# Reading a Nanobody Interface on a Rubrerythrin Domain

## The surface and the starting nanobody

Let's begin with a phenylalanine. It sits on a helix of the target, with an arginine just before it and acidic residues close by. Greasy, positive and negative surfaces meet within a few residues, and a binder has to satisfy them all.

The target is a rubrerythrin diiron-binding domain-containing protein, and the chain shown may be only one domain of it. The binder is a nanobody. Both are numbered sequentially along the chains below.

Target sequence: MDLRKYTLEDLLLAAIKSEIESNEIYTKIAAKVKNGLLKDKLTFLAKEEQKHKEFIQKVYKKKFPKKKPLIPKTTPVPLPPLVIPDEDASLGNLLKNAMQAEQSAYDFYKSLAKQFTKDDKIRHTLSYFADMELQHYKILEIEKESMDRFEEADVYWPMVHAGP

Starting nanobody: QVQLVESGGGLVQAGGSLRLSCAASGFTFPPRIMAWYRQAPGKEREWVAAILVDWDLTKYADSVKGRFTISRDNAKNTVYLQMNSLKPEDTAVYYCYVYAGGNYWGQGTQVTVSA

Structure prediction before any mutation:
């Protein structure tokens, strides 16, 4: 992802917007889950996205101390907007949307970190965020695969004889 | 080594109940889906019920909805099939199935429902 043609302000506002949307998706998924351990895990992921947002807000304040970060409805930055599904959305669709968000956030933070060549703390923190988003993607991928197999129970499950 | 041990099958009169159990052990990867299949004489194996472990979601074949309940015990890695209002057409060998990075099957337990 080439971010060099975008302003730093647009990049930081797009990141804040993406983190807000990711927090809302994880919160919505967690609300649909009855399993206490999985619910706690998803709630923790939502809290992690909140911490990412707070860090980016601090970077914005440091770089633009006279401005208030007003989150735009649209951004020129090529971060796909997350559609916050309604209450009737399937768990499979929620997981798909969350995985797309994590992949996009990974690519974005990896590229954004390269913009901070002279600020090692910010660069390393953004690289760490990229690594965390990749780990979130892998967690969701496992759950999505299992959900897909489950939803196709009478079609995809092997019609095999007992044992090897 | 993976082991699936089914129990609880037997002979029962129509309208009766049985509870099948499947104790699962020896998995390298945690079980993700646990399910029951059955095979009646002269028929192909058919799906009966499944549970998506991490989400506690259950799903049933139309022929058993409202009569059968799948459940599990997280502490024992055991899946159950409570079979109520049994009918002669429920007569089959019942097989435990687990998806855990691969597909694993038990040896089956006979359920016979007499008129």
């Amino acid at each position: 992802m080439d971010l060099r043609k975008y302003t730093l302000e647009d990049l930081l506002l797009a990141a804040i917007k993406s983190e807000i949307e990711s927090n809302e998706i994880y919160t919505k998924i967690a609300a649909k889950v009855k399993n206490g351990l999985l619910k706690d895990k998803l709630t923790f992921l939502a809290k992690e996205e909140q911490k990412h947002k707070e860090f980016i807000q601090k970077v914005y304040k440091k770089k633009f101390p006279k401005k208030k970060p007003l989150i735009p409805k649209t951004t020129p930055v090529p971060l796909p907007p997350l559609v916050i599904p309604d209450e009737d959305a399937s768990l499979g669709n929620l997981l798909k949307n969350a995985m797309q968000a994590e992949q996009s956030a990974y690519d974005f933070y990896k590229s954004l970190a390269k913009q901070f060549t002279k600020d090692d703390k910010i660069r390393h923190t953004l690289s760490y965020f990229a690594d965390m988003e990749l780990q979130h993607y892998k967690i969701l991928e496992i759950e999505k695969e299992s959900m897909d197999r489950f939803e196709e129970a009478d079609v995809y499950w092997p019609m095999v004889h007992a044992g090897p | 080594q993976v082991q699936l041990v089914e129990s609880g099958g037997g002979l029962v009169q129509a309208g009766g109940s049985l509870r099948l159990s499947c104790a699962a052990s020896g998995f390298t990867f945690p079980p993700r889906i646990m399910a029951w299949y059955r095979q009646a004489p002269g028929k192909e194996r058919e799906w009966v019920a499944a549970i998506l472990v991490d989400w506690d979601l259950t799903k049933y074949a139309d022929s058993v909805k409202g009569r059968f309940t799948i459940s599990r015990d997280n502490a024992k890695n055991t899946v159950y099939l409570q079979m109520n209002s049994l009918k002669p057409e429920d007569t089959a060998v019942y097989y435990c199935y687990v998806y855990a990075g691969g597909n694993y099957w038990g040896q089956g337990t006979q359920v016979t429902v007499s008129a």

Nothing here is measured: the structures are predicted, and every change in binding is a model's judgement of a predicted interface.

That phenylalanine is the target's Phe150, and its neighbour is Arg149. In the starting pose, the nanobody's CDR2 lies over Phe150 and Met147, and its Trp55 reaches a greasy patch around Ile29, Val33, Leu38, Leu91 and Leu95. In CDR1, binder Arg32 forms a salt bridge with target Glu143. CDR3 places Tyr99 beside Glu145 and Arg149.

## CDR2 beside Ser146 and Asn35

The first variant carries L52E + D54Y, both in CDR2. The modelled interaction gets stronger, and this pair becomes the parent sequence. Leu52 packs against target Ser146, Met147 and Phe150; Glu52 keeps Phe150 and adds a hydrogen bond to Ser146. Asp54 sits near target Glu143, a like charge, whereas Tyr54 packs on Asn35 and Leu38. Losing that repulsion may help, but the two substitutions arrive together, so neither can claim the gain.

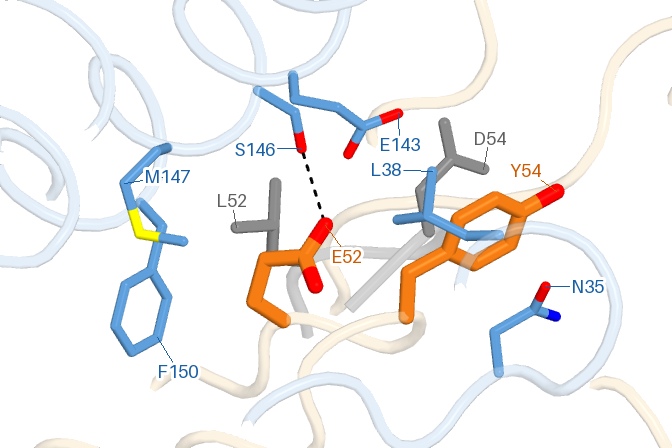
Close-up of L52E and D54Y, old side chains gray and new ones orange, with target residues including Asn35, Glu143, Ser146 and Phe150 in blue. Here and below, any dashes link polar atoms that lie close in one sampled model; some don't hold up in repeat predictions, and the text doesn't count them.

Stay at that position for E52R. The modelled interaction gets much weaker, and the parent sequence stands. Glu52's hydrogen bond to Ser146 and its packing on Phe150 have no dependable replacement, because the model doesn't settle on a placement it trusts. Target acids lie nearby, so charge alone might have seemed to welcome arginine. The contacts don't tell us why it fails.

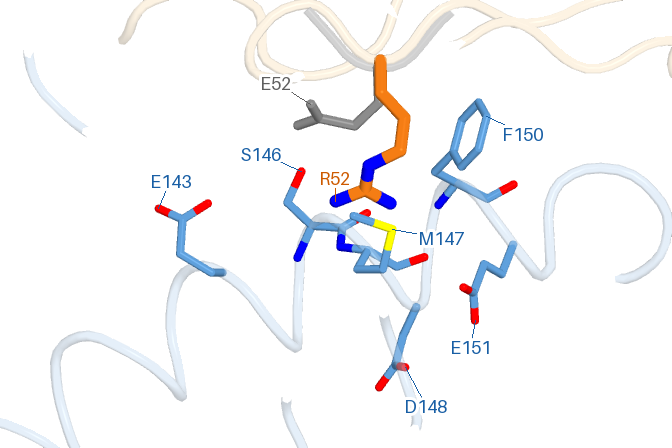
Close-up of E52R, laid onto the earlier design's pose, near target Glu143, Ser146, Phe150 and Glu151.

## CDR1 and CDR3 around Arg149

Now CDR1, with I33V on its own. The modelled interaction gets stronger, and Val33 joins the parent sequence. Both side chains pack on target Arg149 and Phe150. Nearby, binder Lys59 gains a hydrogen bond to the backbone of Phe150, while Tyr99 loses one to Arg149 and packs on Ser146. Perhaps the slightly smaller valine simply fits more easily.

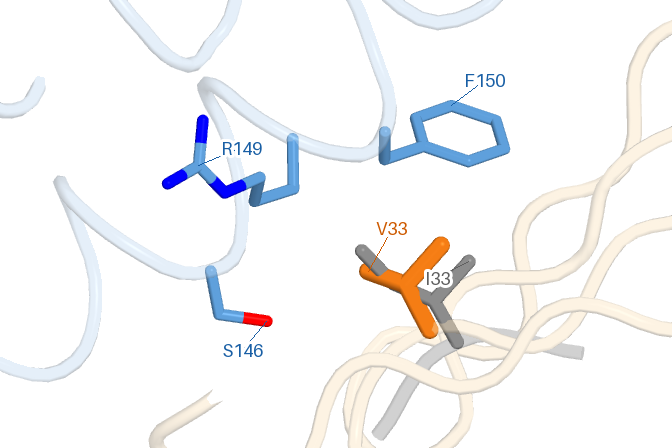
Close-up of I33V beside target Ser146, Arg149 and Phe150.

Across in CDR3, the substitution is Y99R. The modelled interaction gets much weaker, so Tyr99 stays in the parent sequence. Tyr99 packs on target Glu145, Ser146 and Arg149; Arg99 holds no steady contact with the target. Other contacts go too, including binder Arg45 on Trp157. The likely cost is the aromatic ring, which arginine cannot replace.

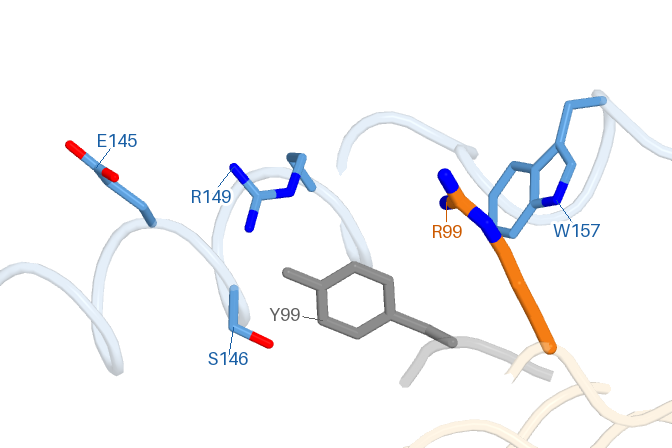
Close-up of Y99R, with target Glu145, Ser146, Arg149 and Trp157.

The next variant joins V33I + N103D, one in CDR1 and one in CDR3. The modelled interaction holds about level, and the parent sequence is kept. Ile33 still packs on Arg149 and Phe150, and touches Ser146 as well. Asn103's hydrogen bond to Arg149 becomes a salt bridge from Asp103, which also bonds to target Tyr156. Meanwhile, Lys59 loses its hydrogen bond to the Phe150 backbone. Gains and losses may offset each other, but the pair can't be untangled.

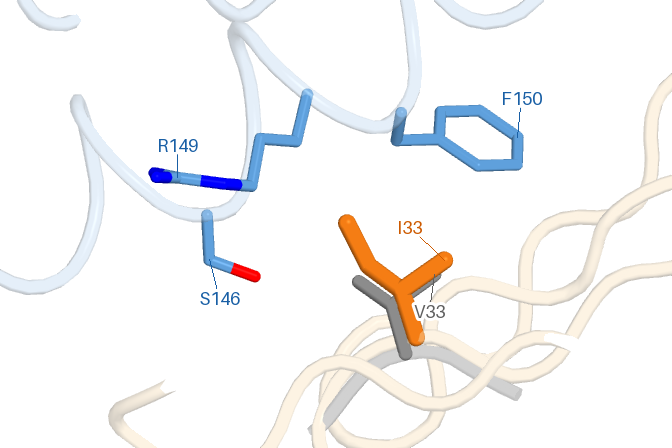
Close-up of V33I beside target Ser146, Arg149 and Phe150.

## The tryptophan patch and the Arg149 side

Here is a triple: R32Y + W55V + L57I, one substitution in CDR1 and two in CDR2. The modelled interaction gets much weaker, and the parent sequence is unchanged. In the parent, Arg32 pairs with target Glu143, Trp55 fills the greasy patch and hydrogen-bonds to Glu143, and Leu57 packs on Met147 and Phe150. The variant has no reliable predicted pose. Valine is far smaller than tryptophan, which may matter, but three changes at once hide the culprit.

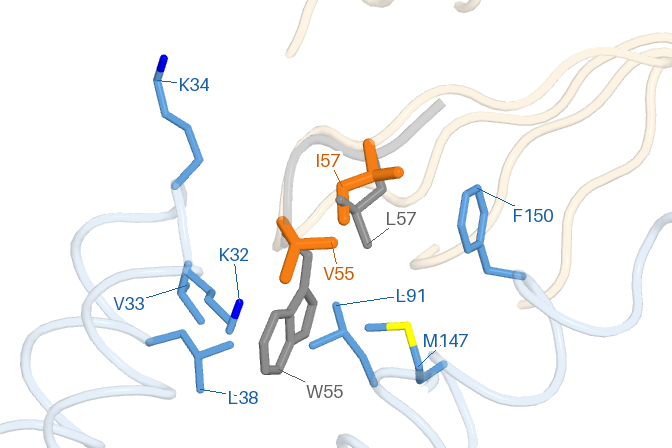
Close-up of W55V and L57I, laid onto the earlier design's pose, near target Val33, Leu38, Leu91, Met147 and Phe150.

Back to the Arg149 side, with V33M + N103I. The modelled interaction gets much weaker, and the parent sequence remains. Met33 still packs on Arg149 and Phe150, so the contacts at 33 explain little. At 103, isoleucine packs on Arg149 but cannot keep asparagine's hydrogen bond. That lost polarity is a plausible cost, though methionine may share the blame.

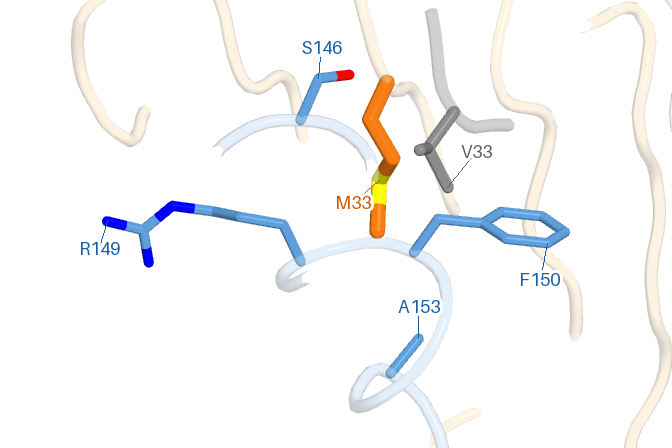
Close-up of V33M, with target Ser146, Arg149, Phe150 and Ala153.

Position 99 returns, this time as Y99D. The modelled interaction gets much weaker, and Tyr99 stays. The whole pose shifts, and Asp99 finds no lasting target contact. Its negative charge could in principle suit Arg149, yet Glu145 is also close by. As with arginine, the simplest inference is that losing the aromatic ring hurts.

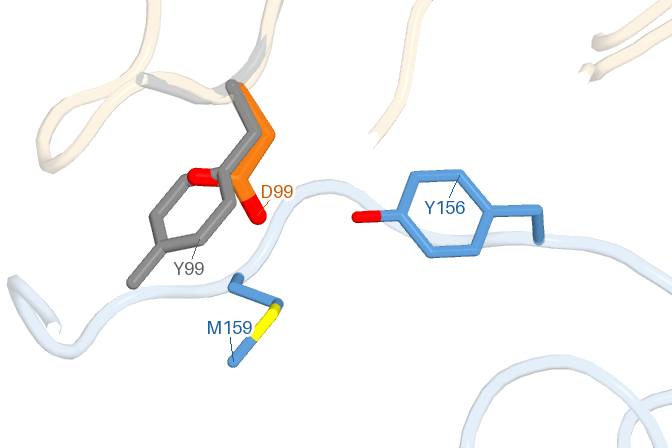
Close-up of Y99D, with the old binder laid onto the new pose, near target Tyr156 and Met159.

## The CDR2 edge and the CDR1 charge

Along the edge of CDR2 comes D56I + L57I. The modelled interaction gets weaker, and the parent sequence is retained. Ile56 still packs on target Lys34, and Ile57 still packs on Met147 and Phe150. What changes in the contacts lies in CDR3: Asn103 loses its hydrogen bond to Arg149, while Tyr99 gains one to Glu145. Removing a negative charge beside Lys34 may contribute, but the pair doesn't isolate it.

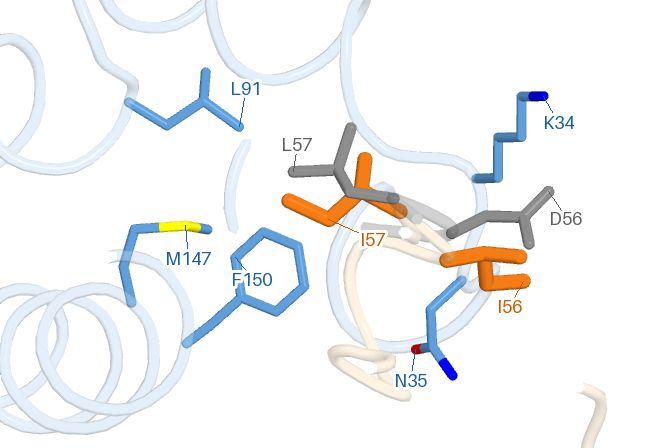
Close-up of D56I and L57I, with target Lys34, Asn35, Met147 and Phe150.

Another triple spans all three loops: R32H + D56E + N103T. The modelled interaction gets much weaker, and nothing is carried forward. In the parent, Arg32 holds Glu143, Asp56 packs on Lys34, and Asn103 bonds to Arg149; the variant gives no trustworthy pose in which to follow them. Histidine is less reliably positive than arginine, so a weaker pairing with Glu143 is one possible cause among three.

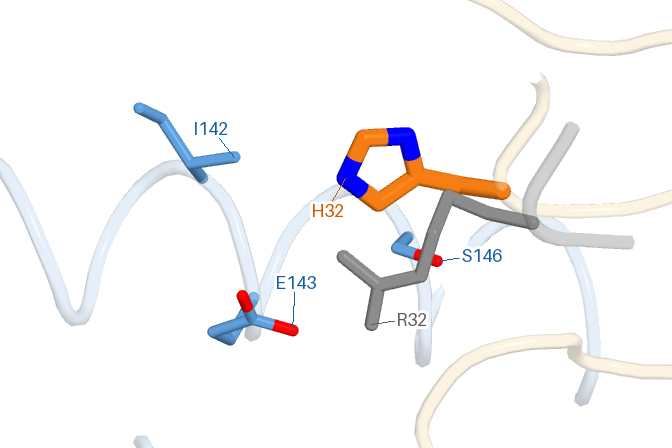
Close-up of R32H beside target Ile142, Glu143 and Ser146.

## Across the loops

Now V33I + Y54D + Y99F, again touching every loop. The modelled interaction gets weaker, and the parent sequence stays put. Ile33 keeps Phe150 but not Arg149. Phe99 keeps Glu145 and Arg149 but not Ser146. Asp54 gives up Tyr54's packing on Asn35 and Leu38 and returns a negative charge to the neighbourhood of Glu143. That repulsion is a reasonable suspect, not a proven one.

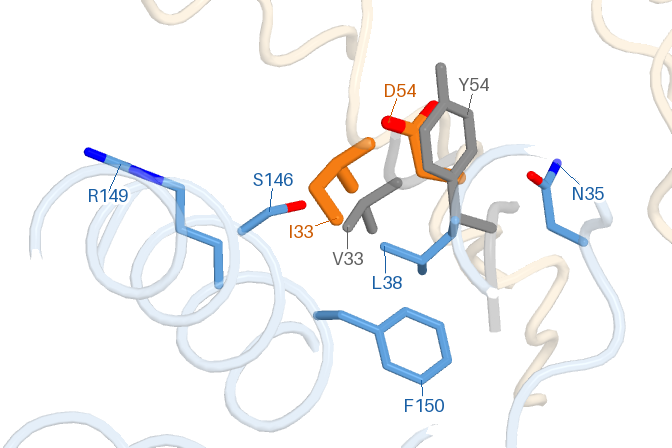
Close-up of V33I and Y54D, with target Asn35, Leu38, Arg149 and Phe150.

The following variant combines R32N + K59L + Y97H. The modelled interaction gets much weaker, and the parent sequence is untouched. Tyr97 has little contact to lose, only a light touch on Arg149. Arg32 and Lys59 do far more: Lys59 hydrogen-bonds to the backbone of Phe150 and Glu151 and forms a salt bridge with Asp154. Asparagine and leucine remove both positive charges, a likely problem opposite these acids, although no confident structure shows it.

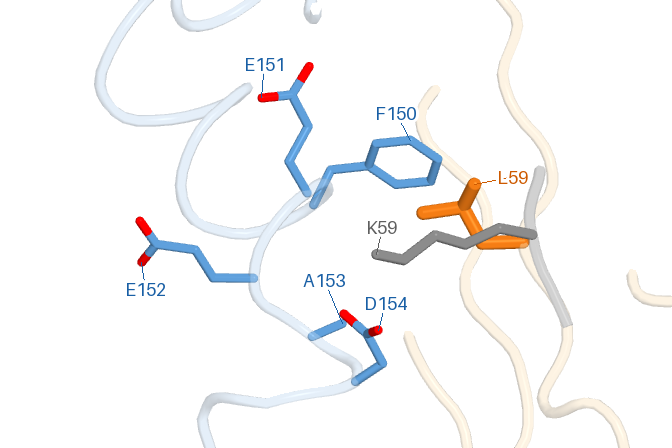
Close-up of K59L, laid onto the earlier design's pose, near target Phe150, Glu151 and Asp154.

## The middle of CDR2

W55I stands alone, so it is easier to read. The modelled interaction gets much weaker, and Trp55 stays in the parent sequence. Ile55 still reaches Leu38, Leu91 and Met147, but loses Ile29, Lys32, Val33 and Leu95, along with the hydrogen bond to Glu143. Next door, Tyr54 no longer packs on Asn35 and Leu38. Isoleucine is greasy too, so the likely shortfall is size, together with the missing polar bond.

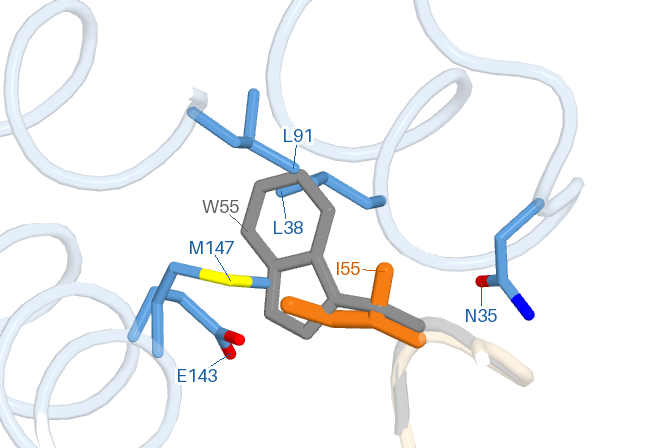
Close-up of W55I, with the old binder laid onto the new pose, near target Asn35, Leu38, Leu91, Glu143 and Met147.

Next comes A50M + D56Y + K59S. The modelled interaction gets much weaker, and the parent sequence holds. Ala50 packs on Phe150, Asp56 on Lys34, and Lys59 anchors the stretch from Phe150 to Asp154. None of the replacements has a dependable pose. Serine cannot supply lysine's charge, which may be part of the loss, but the other two substitutions remain suspects.

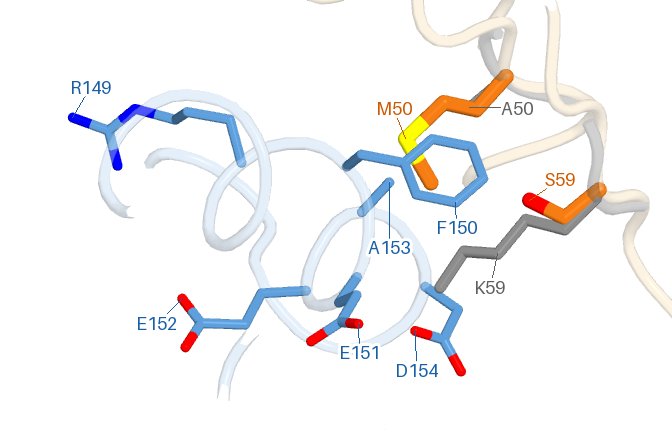
Close-up of A50M and K59S, laid onto the earlier design's pose, near target Phe150, Glu151 and Asp154.

Position 50 appears once more, in A50R + I51S. The modelled interaction gets much weaker, and both parent residues stay. Ala50 is small and sits against Phe150; Ile51 only grazes it. With no reliable pose, the contacts can't settle the matter, but a bulky arginine in alanine's place may well crowd the interface.

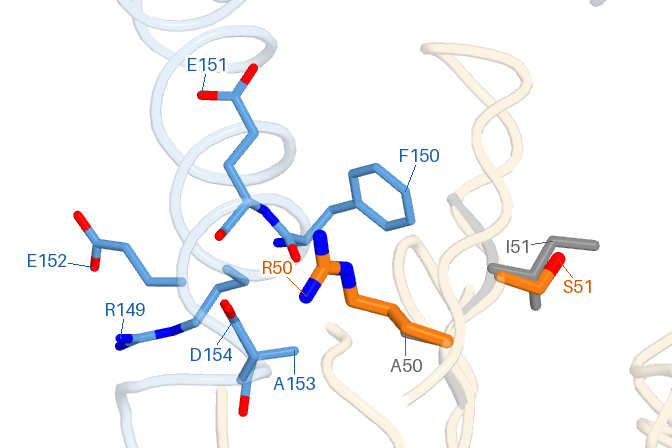
Close-up of A50R and I51S, laid onto the earlier design's pose, near target Arg149, Phe150 and Glu151.

## CDR3 facing Arg149, with a CDR2 neighbour

This variant brings T58R + Y99F + N103D. The modelled interaction gets stronger, and all three substitutions enter the parent sequence. Arg58, like Thr58, makes only slight contact with Phe150. Phe99 keeps the tyrosine's packing on Glu145, Ser146 and Arg149. Asp103 turns a hydrogen bond to Arg149 into a salt bridge, and this opposite charge is a sensible candidate for the gain, though the three aren't separated.

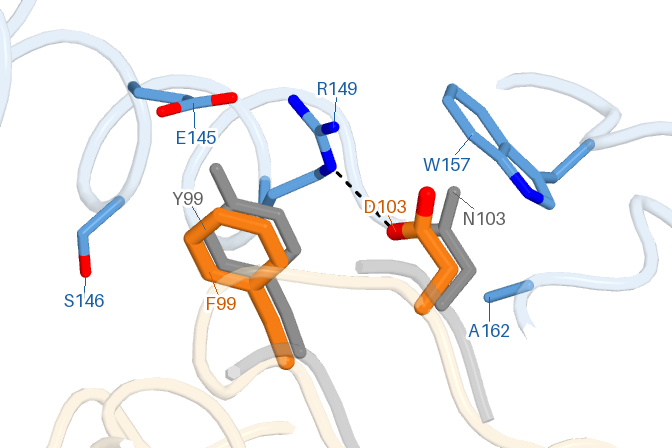
Close-up of Y99F and N103D, with target Glu145, Ser146, Arg149 and Trp157.

## What this target wants from a binder

The series ends there, and that parent sequence is the overall best. It carries I33V, L52E, D54Y, T58R, Y99F and N103D, and its modelled interaction is much stronger than the starting nanobody's.

Final nanobody: QVQLVESGGGLVQAGGSLRLSCAASGFTFPPRVMAWYRQAPGKEREWVAAIEVYWDLRKYADSVKGRFTISRDNAKNTVYLQMNSLKPEDTAVYYCYVFAGGDYWGQGTQVTVSA

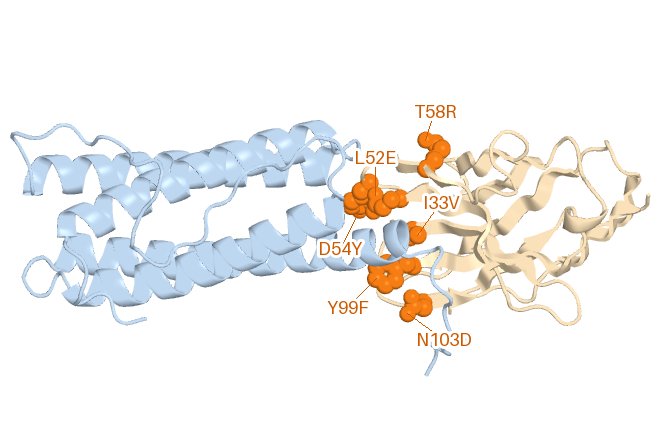
The whole final complex, target pale blue and binder pale orange, with side chains that differ from the start shown as orange spheres.

So what do the predictions favor? Most clearly, a large aromatic at binder position 55: tryptophan fills the greasy patch and bonds to Glu143, and isoleucine alone is a large step down. Position 99 also favors an aromatic ring against Arg149. Arginine and aspartate each fail there alone, while phenylalanine appears in both a stronger and a weaker combination.

At 33, valine does better than isoleucine when tested alone, though the difference blurs in combination. At 52, glutamate is favored over arginine, and it bonds to Ser146. Tyrosine at 54 looks preferable to aspartate near Glu143, but that rests on combined changes.

Other lessons are more tentative. Keep positive charge at 32 for Glu143 and at 59 for Asp154, a small residue at 50 against Phe150, and aspartate at 56 near Lys34. Position 103 seems to suit a polar or negative partner for Arg149, with aspartate in the best design. Avoid trading these for greasy or bulky side chains without testing each change alone. Whether any of these nanobodies truly binds remains unknown.